The target is a DUF5067 domain-containing protein from Turicibacter: MKKFLGSCLVLSCILTLMGCQTHTTELVPQTLSEKEEYLLSLTGHKVLLYSLNHLPAHDGYELSLTYEVYEQKELVKEYQFFGMSEPEPAGRSVDETIGLNFQGNQIRVLSGKDGMMASGSLKIEEDLTQYSQAFFSEPMALPLGTELYIYYANNGGSIATNIPIGIPLDEVNLDEFFNVGESVILIKLSLQPYSD

The starting design is an 86-residue minibinder: HSRKRTVTIPIRGRAREDAASRVTIIINGDDDDNIVIVIIIIDDDDDVEVTRIIIPGSGDVRGRRIFFDVRPGSEFDITLTLIVDD

The predicted pose of the binder on its target:
């Protein structure tokens, strides 16, 4: 009995270890061609296009975008303006697209995967043509349960070399990134386990 | 051999001047090889508008839910595009 029980425990541990190997979700900025960049520059609008690779295969999840405005270093506006959830685990790795198009006082979101795309516009009170903008431009890991800033803007005319983009939120000290007396805009991307 | 077609669903409106709205889109397959899309528009005063769309065919959907938060007095113009297998 002990020998059989010990063998079952070892087999169970081996199966558990084999099942723990998963890909980490990665947020990857998409490179636009020279012609695409040129055409977009004619509009004066800013477009961010990302791949989300290896979305969680074995967990339900929710992806969300939150628009934050700080004035006098205080959060004065906060909207979770877009969200997408997959309540049931896919059982396989899934890749998706997220796009943001900044059109003055509007943000257009594109989201989806092959076979299903959604887009929509959010009107904001701020005119982003009055802001200096910085955005996430390098691949970055996005483990389930994390948040990070992907977009920063201020109306002070310059962007410091120390901005809170691409840093996990638990490592961010926002006081280091504010210009005194300026309005700061952040967009937060969050990938969380789905909760009913 | 399945045939593919594109279905485009526009969702347009305006939030009330004094209330924000949330537009929620729920996309599921059902047992009868249909795609069921439920569009729910709720404002801060709990006024609810529900639209249900049934599209014959199948797609790679798994109860996906999408929302957009619409500020008071703002218009929304949302487009959902699906590729459906007959």
């Amino acid at each position: 009995m002990k020998k059989f029980l010990g063998s079952c425990l070892v087999l169970s541990c081996i199966l558990t270890l084999m099942g723990c190997q998963t890909h980490t979700t990665e947020l990857v900025p998409q490179t636009l061609s020279e012609k695409e960049e040129y055409l977009l520059s004619l509009t004066g609008h800013k477009v961010l296009l990302y791949s989300l690779n290896h979305l969680p295969a074995h967990d339900g999840y929710e992806l969300s975008l939150t628009y934050e405005v700080y004035e006098q270093k205080e959060l004065v506006k906060e909207y979770q303006f877009f969200g997408m959830s997959e309540p049931e685990p896919a059982g396989r790795s899934v890749d998706e697209t997220i796009g943001l198009n900044f059109q003055g006082n509007q943000i257009r979101v594109l989201s989806g995967k092959d076979g299903m795309m959604a887009s929509g516009s959010l009107k904001i009170e701020e005119d982003l043509t009055q802001y200096s903008q910085a955005f996430f431009s390098e691949p970055m890991a996005l483990p389930l349960g994390t948040e990070l800033y992907i977009y920063y803007a201020n109306n002070g005319g310059s962007i410091a070399t120390n901005i809170p983009i691409g840093i996990p939120l638990d490592e961010v000290n926002l006081d280091e990134f504010f210009n005194v007396g300026e309005s700061v805009i952040l967009i937060k991307l969050s990938l969380q386990p789905y909760s009913d | 051999h399945s045939r593919k077609r594109t279905v485009t669903i526009p969702i347009r409106g305006r939030a009330r001047e004094d209330a924000a709205s949330r537009v929620t889109i729920i996309i599921n397959g059902d047992d009868d090889d249909n795609i069921v899309i439920v569009i729910i528009i709720i404002d801060d005063d709990d006024d609810v508008e529900v639209t249900r769309i049934i599209i014959p065919g199948s797609g790679d959907v798994r109860g996906r839910r999408i929302f957009f938060d619409v500020r008071p007095g703002s218009e929304f113009d949302i487009t959902l595009t699906l590729i459906v297998d007959d």

The binder pairs backbone to backbone with two target strands. Its strand 5 follows target Phe81 to Ser85, and its strand 6 follows target Gly115 to Ser119. Target Phe82, Met84 and Met116 offer nonpolar surface, flanked by charged residues. All structures here are computed, and every binding outcome is inferred from them rather than measured. Each variant is made from, and compared with, the best binder so far, called the reference.

Changing binder Arg71 to Met leaves predicted binding about the same. This loop residue keeps its contact with target Tyr79 but gives up a salt bridge to Glu125 and a hydrogen bond to the Lys123 backbone, suggesting that these add little overall.

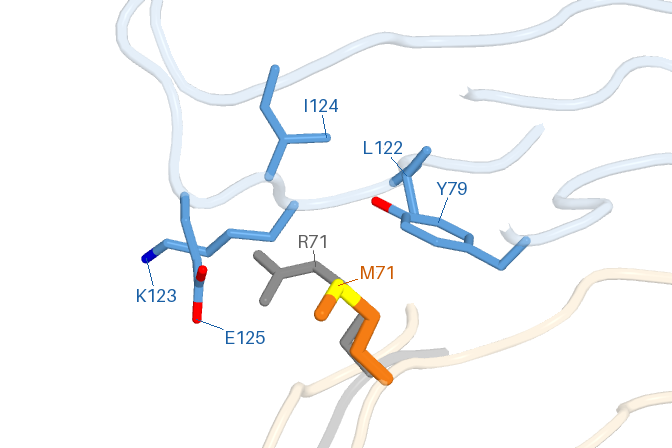
Arg71 to Met, with the old side chain gray, the new one orange, and target residues including Tyr79, Lys123 and Glu125 blue. Dashes in these pictures mark polar contacts in a single prediction; the discussion ignores those that don't recur across predictions.

With Ile27 to Asp, Phe67 to Ile, Phe68 to Val and Asp69 to Met together, predicted affinity falls sharply, and the binder cannot be placed reliably. In the reference, Ile27 touches target Met116 and both phenylalanines touch target Phe82. Lost nonpolar contact is a plausible cause, but no single change can be blamed.

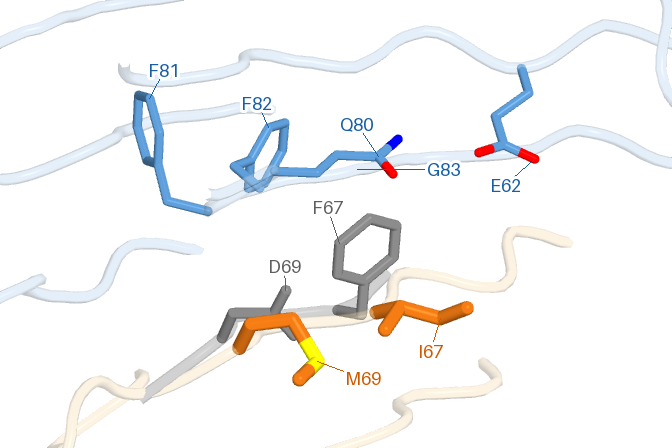
Phe67 to Ile and Asp69 to Met, overlaid on the reference pose beside target Gln80 through Gly83.

Combining Arg64 to Gln, Phe67 to Val, Glu75 to Ala and Leu80 to Pro greatly reduces predicted binding, again leaving no trustworthy pose. Glutamine cannot reproduce the arginine's salt bridges to target Glu86 and Glu96, and proline, which lacks a backbone NH, may distort binder strand 6.

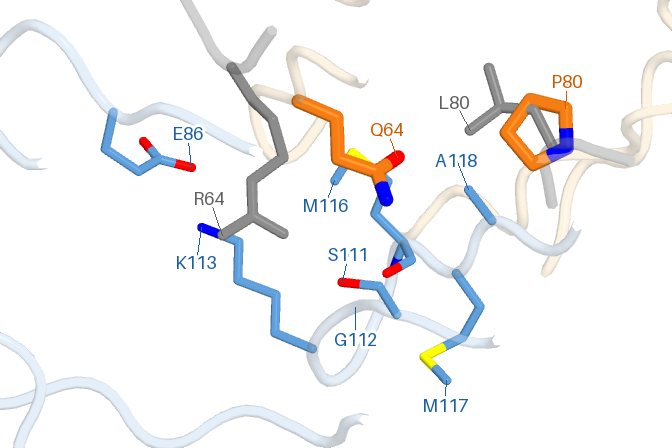
Arg64 to Gln and Leu80 to Pro, overlaid on the reference pose near target Glu86, Lys113 and Met116.

A variant with Arg62 to Val, Arg71 to Lys, Leu80 to Tyr and Ile83 to Met has lower predicted affinity. The tyrosine settles against target Met116 through Ala118, while binder Ile27, Arg64 and Leu82 all lose contact with Met116. The larger ring may displace more packing than it supplies.

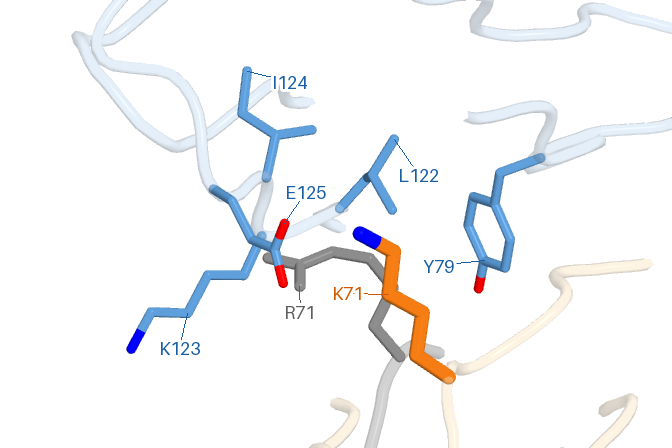
Arg71 to Lys beside target Tyr79, Lys123 and Glu125.

Making Arg22 to Gln, Asp60 to Phe, Arg64 to Met and Asp77 to Gly at once is expected to hurt. Salt bridges to target Arg92, Glu86 and Glu96 disappear, and binder Phe68 loses contact with target Ser119 and Gly120. Either loss could contribute.

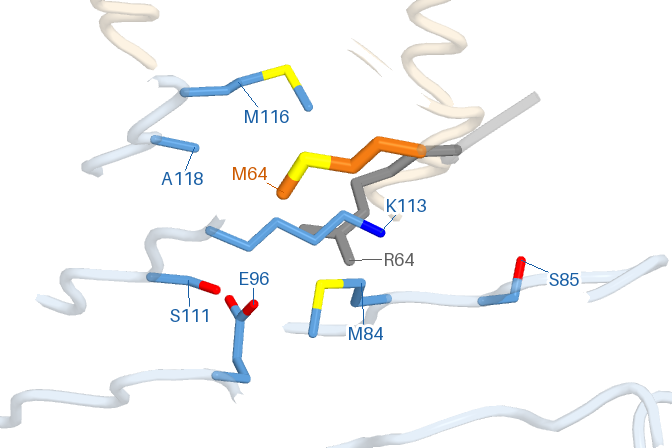
Arg64 to Met among target Met84, Glu96, Lys113 and Met116.

When Arg71 changes to Gln, predicted affinity rises, and this variant becomes the reference. Glutamine retains only the contact with target Tyr79, just as methionine did, so the contacts do not explain the gain.

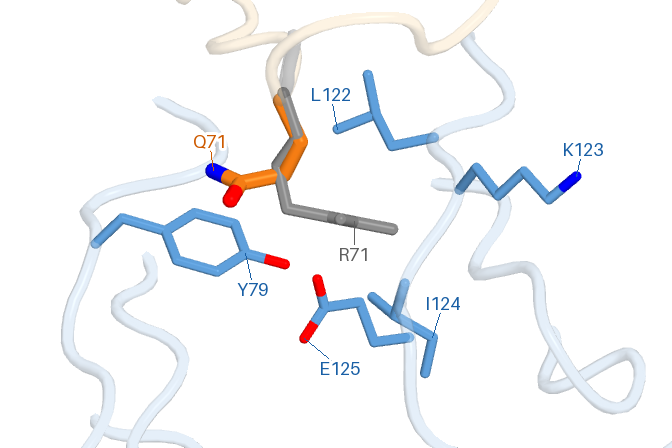
Arg71 to Gln beside target Tyr79, Lys123 and Glu125.

Changing Gln71 to Leu decreases predicted affinity. Both side chains rest on target Tyr79. A branched, nonpolar group may suit this loop less well, though the contacts show no difference.

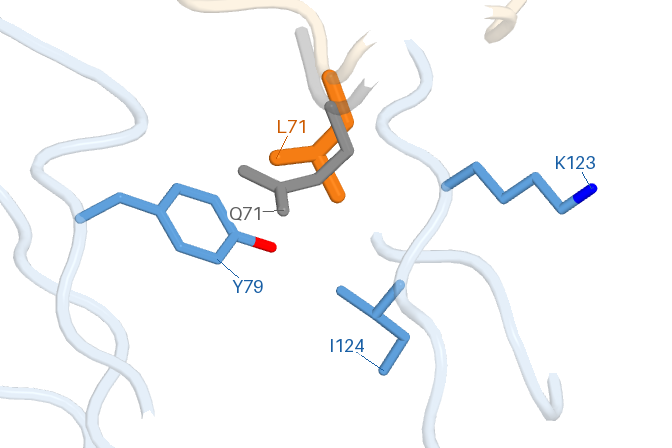
Gln71 to Leu near target Tyr79, Lys123 and Ile124.

Gly59 to Leu improves predicted binding and is carried forward. The glycine, in a binder loop, has no lasting contact with the target, whereas leucine reaches target Met116. Covering more of that hydrophobic side chain probably accounts for the gain.

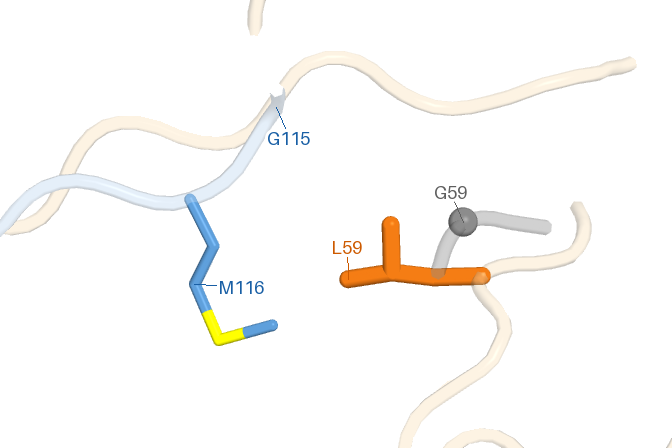
Gly59 to Leu beside target Gly115 and Met116.

With Ser21 to Ala, Phe67 to Ile, Asp69 to Asn and Ser74 to Gln, predicted affinity increases, and all four enter the reference. Binder Asn69 gains a hydrogen bond to the backbone of target Gln80, and binder Gln74 gains one to that of target Lys123. Binder Ile67 gives up packing against target Gln80 and Phe82 but stays paired with Gly83, while binder Ala21 makes no stable contact. The two new amides may supply the benefit, although neither is tested alone.

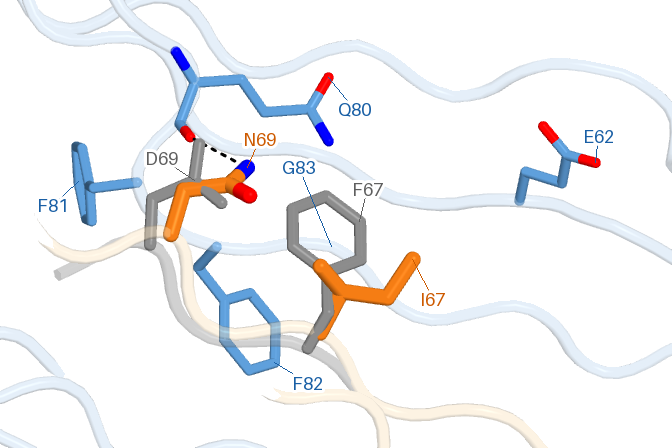
Phe67 to Ile and Asp69 to Asn alongside target Gln80 through Gly83.

Arg64 to Tyr reduces predicted binding. The ring preserves the packing against target Met84, Glu86, Lys113 and Met116 and forms a hydrogen bond to Glu96, but both salt bridges are gone. This single change suggests that positive charge matters beside the two target glutamates.

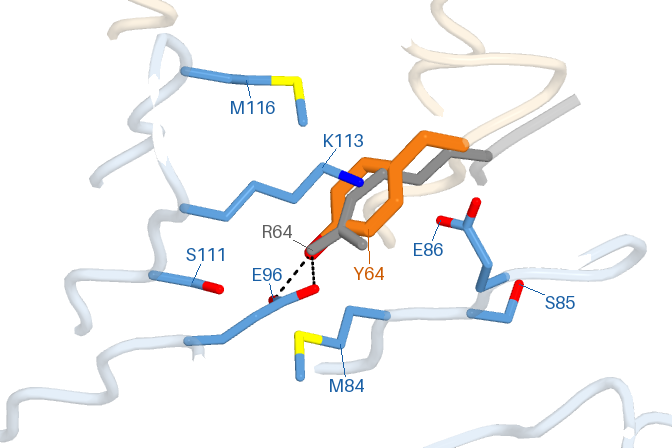
Arg64 to Tyr among target Met84, Glu86, Glu96 and Lys113.

After Phe68 to Tyr, predicted binding is essentially unchanged, so the reference keeps phenylalanine. Tyrosine still lies against target Phe82 and Gly120, trades Ser119 for Leu122, and adds hydrogen bonds to the Val109 and Gly120 backbones. These may only repay the cost of taking its hydroxyl out of water.

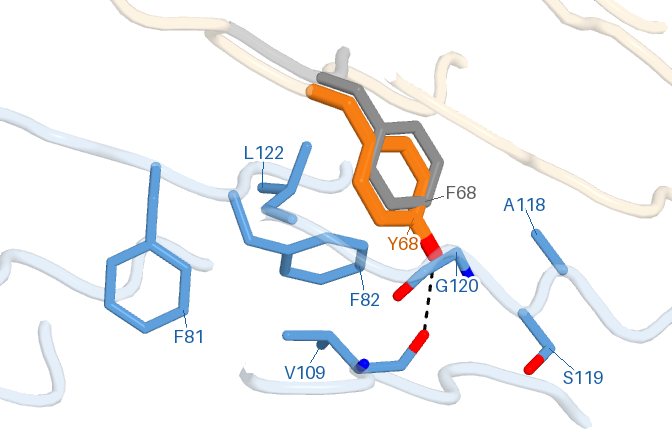
Phe68 to Tyr among target Phe82, Val109, Gly120 and Leu122.

Together, Asp60 to Arg, Val61 to Pro, Arg62 to Pro and Ile67 to Trp make little difference to predicted affinity and are not kept. Tryptophan covers more surface and forms hydrogen bonds to target Glu62 and Ser85, but binder Arg64 loses its salt bridge to target Glu86. Gains and losses may cancel.

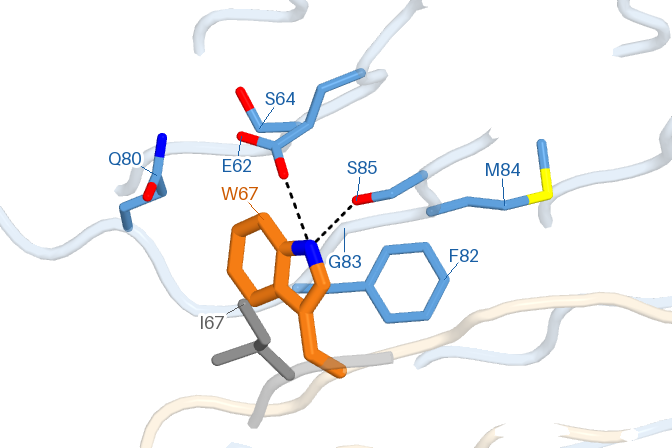
Ile67 to Trp near target Glu62, Gln80, Phe82 and Ser85.

Gln71 to Met leaves predicted affinity about level, and glutamine stays. Methionine keeps the contact with target Tyr79 and adds a hydrogen bond to it through its own backbone. Since methionine is tolerated, lack of polarity alone is unlikely to explain the result with leucine.

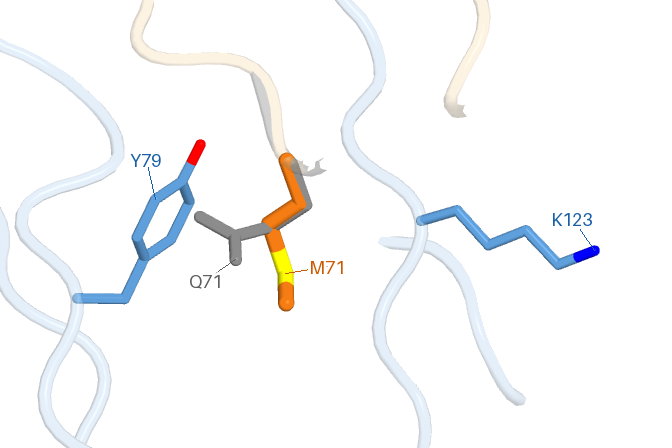
Gln71 to Met beside target Tyr79 and Lys123.

For Asp60 to Val, Ile67 to Phe, Gln71 to Glu and Gln74 to Ser combined, predicted affinity falls. Phenylalanine regains contact with target Gln80 and Phe82, but the short serine no longer reaches target Lys123, and binder Arg64 loses its bridge to target Glu86. The polar losses may outweigh the added packing.

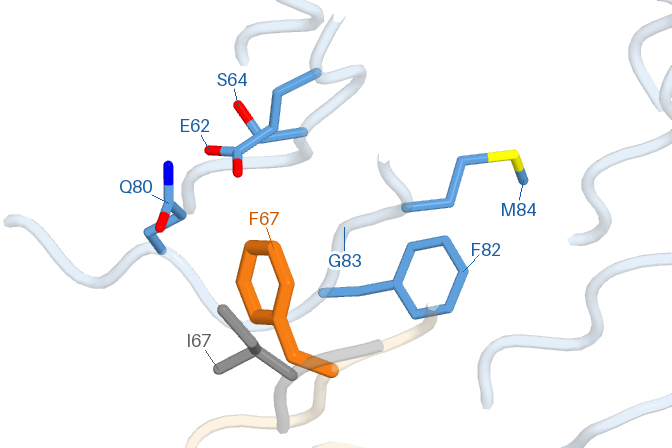
Ile67 to Phe near target Glu62, Gln80, Phe82 and Gly83.

The combination of Asn69 to Asp, Leu80 to Phe, Leu82 to Pro and Ile83 to Met is expected to hurt severely. Binder residue 69 loses its backbone pairing with target Phe81, and binder Pro82 only grazes target Met116, although the new phenylalanine lies against it. Weakening both binder strands at once is a possible explanation.

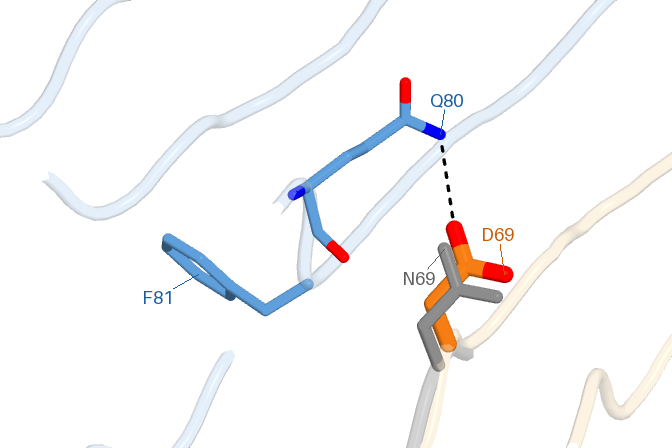
Asn69 to Asp beside target Gln80 and Phe81.

The best design overall carries Ser21 to Ala, Gly59 to Leu, Phe67 to Ile, Asp69 to Asn, Arg71 to Gln and Ser74 to Gln. Its predicted binding is much improved over the start, and its interface is modelled with confidence.

Its sequence is: HSRKRTVTIPIRGRAREDAAARVTIIINGDDDDNIVIVIIIIDDDDDVEVTRIIIPGSLDVRGRRIIFNVQPGQEFDITLTLIVDD

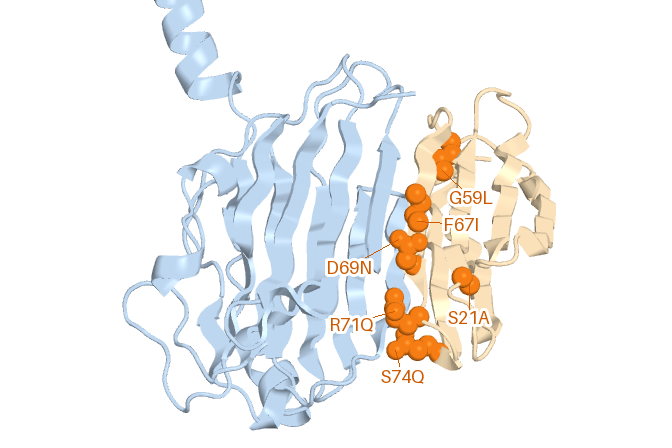
The final complex, with the target pale blue, the binder pale orange and the side chains that differ from the start as orange spheres.

Against this target, the predictions favor a binder that pairs with both strands: binder residues 65, 67 and 69 with target Ser85, Gly83 and Phe81, and binder residues 79, 81 and 83 with target Ser119, Met117 and Gly115. On that frame, they favor nonpolar side chains at 59, 61 and 82 around target Met116, isoleucine at 66 and an aromatic ring at 68 against target Phe82, and arginine at 64 for target Glu86 and Glu96. Glutamine suits position 71, with methionine comparable, while amides at 69 and 74 are supported only as part of a group.

The predictions argue against removing the charge at 64, placing leucine at 71 and, less certainly, putting proline into strand 6. Position 67 does not appear to need a large ring, and extra contacts alone do not ensure higher predicted affinity.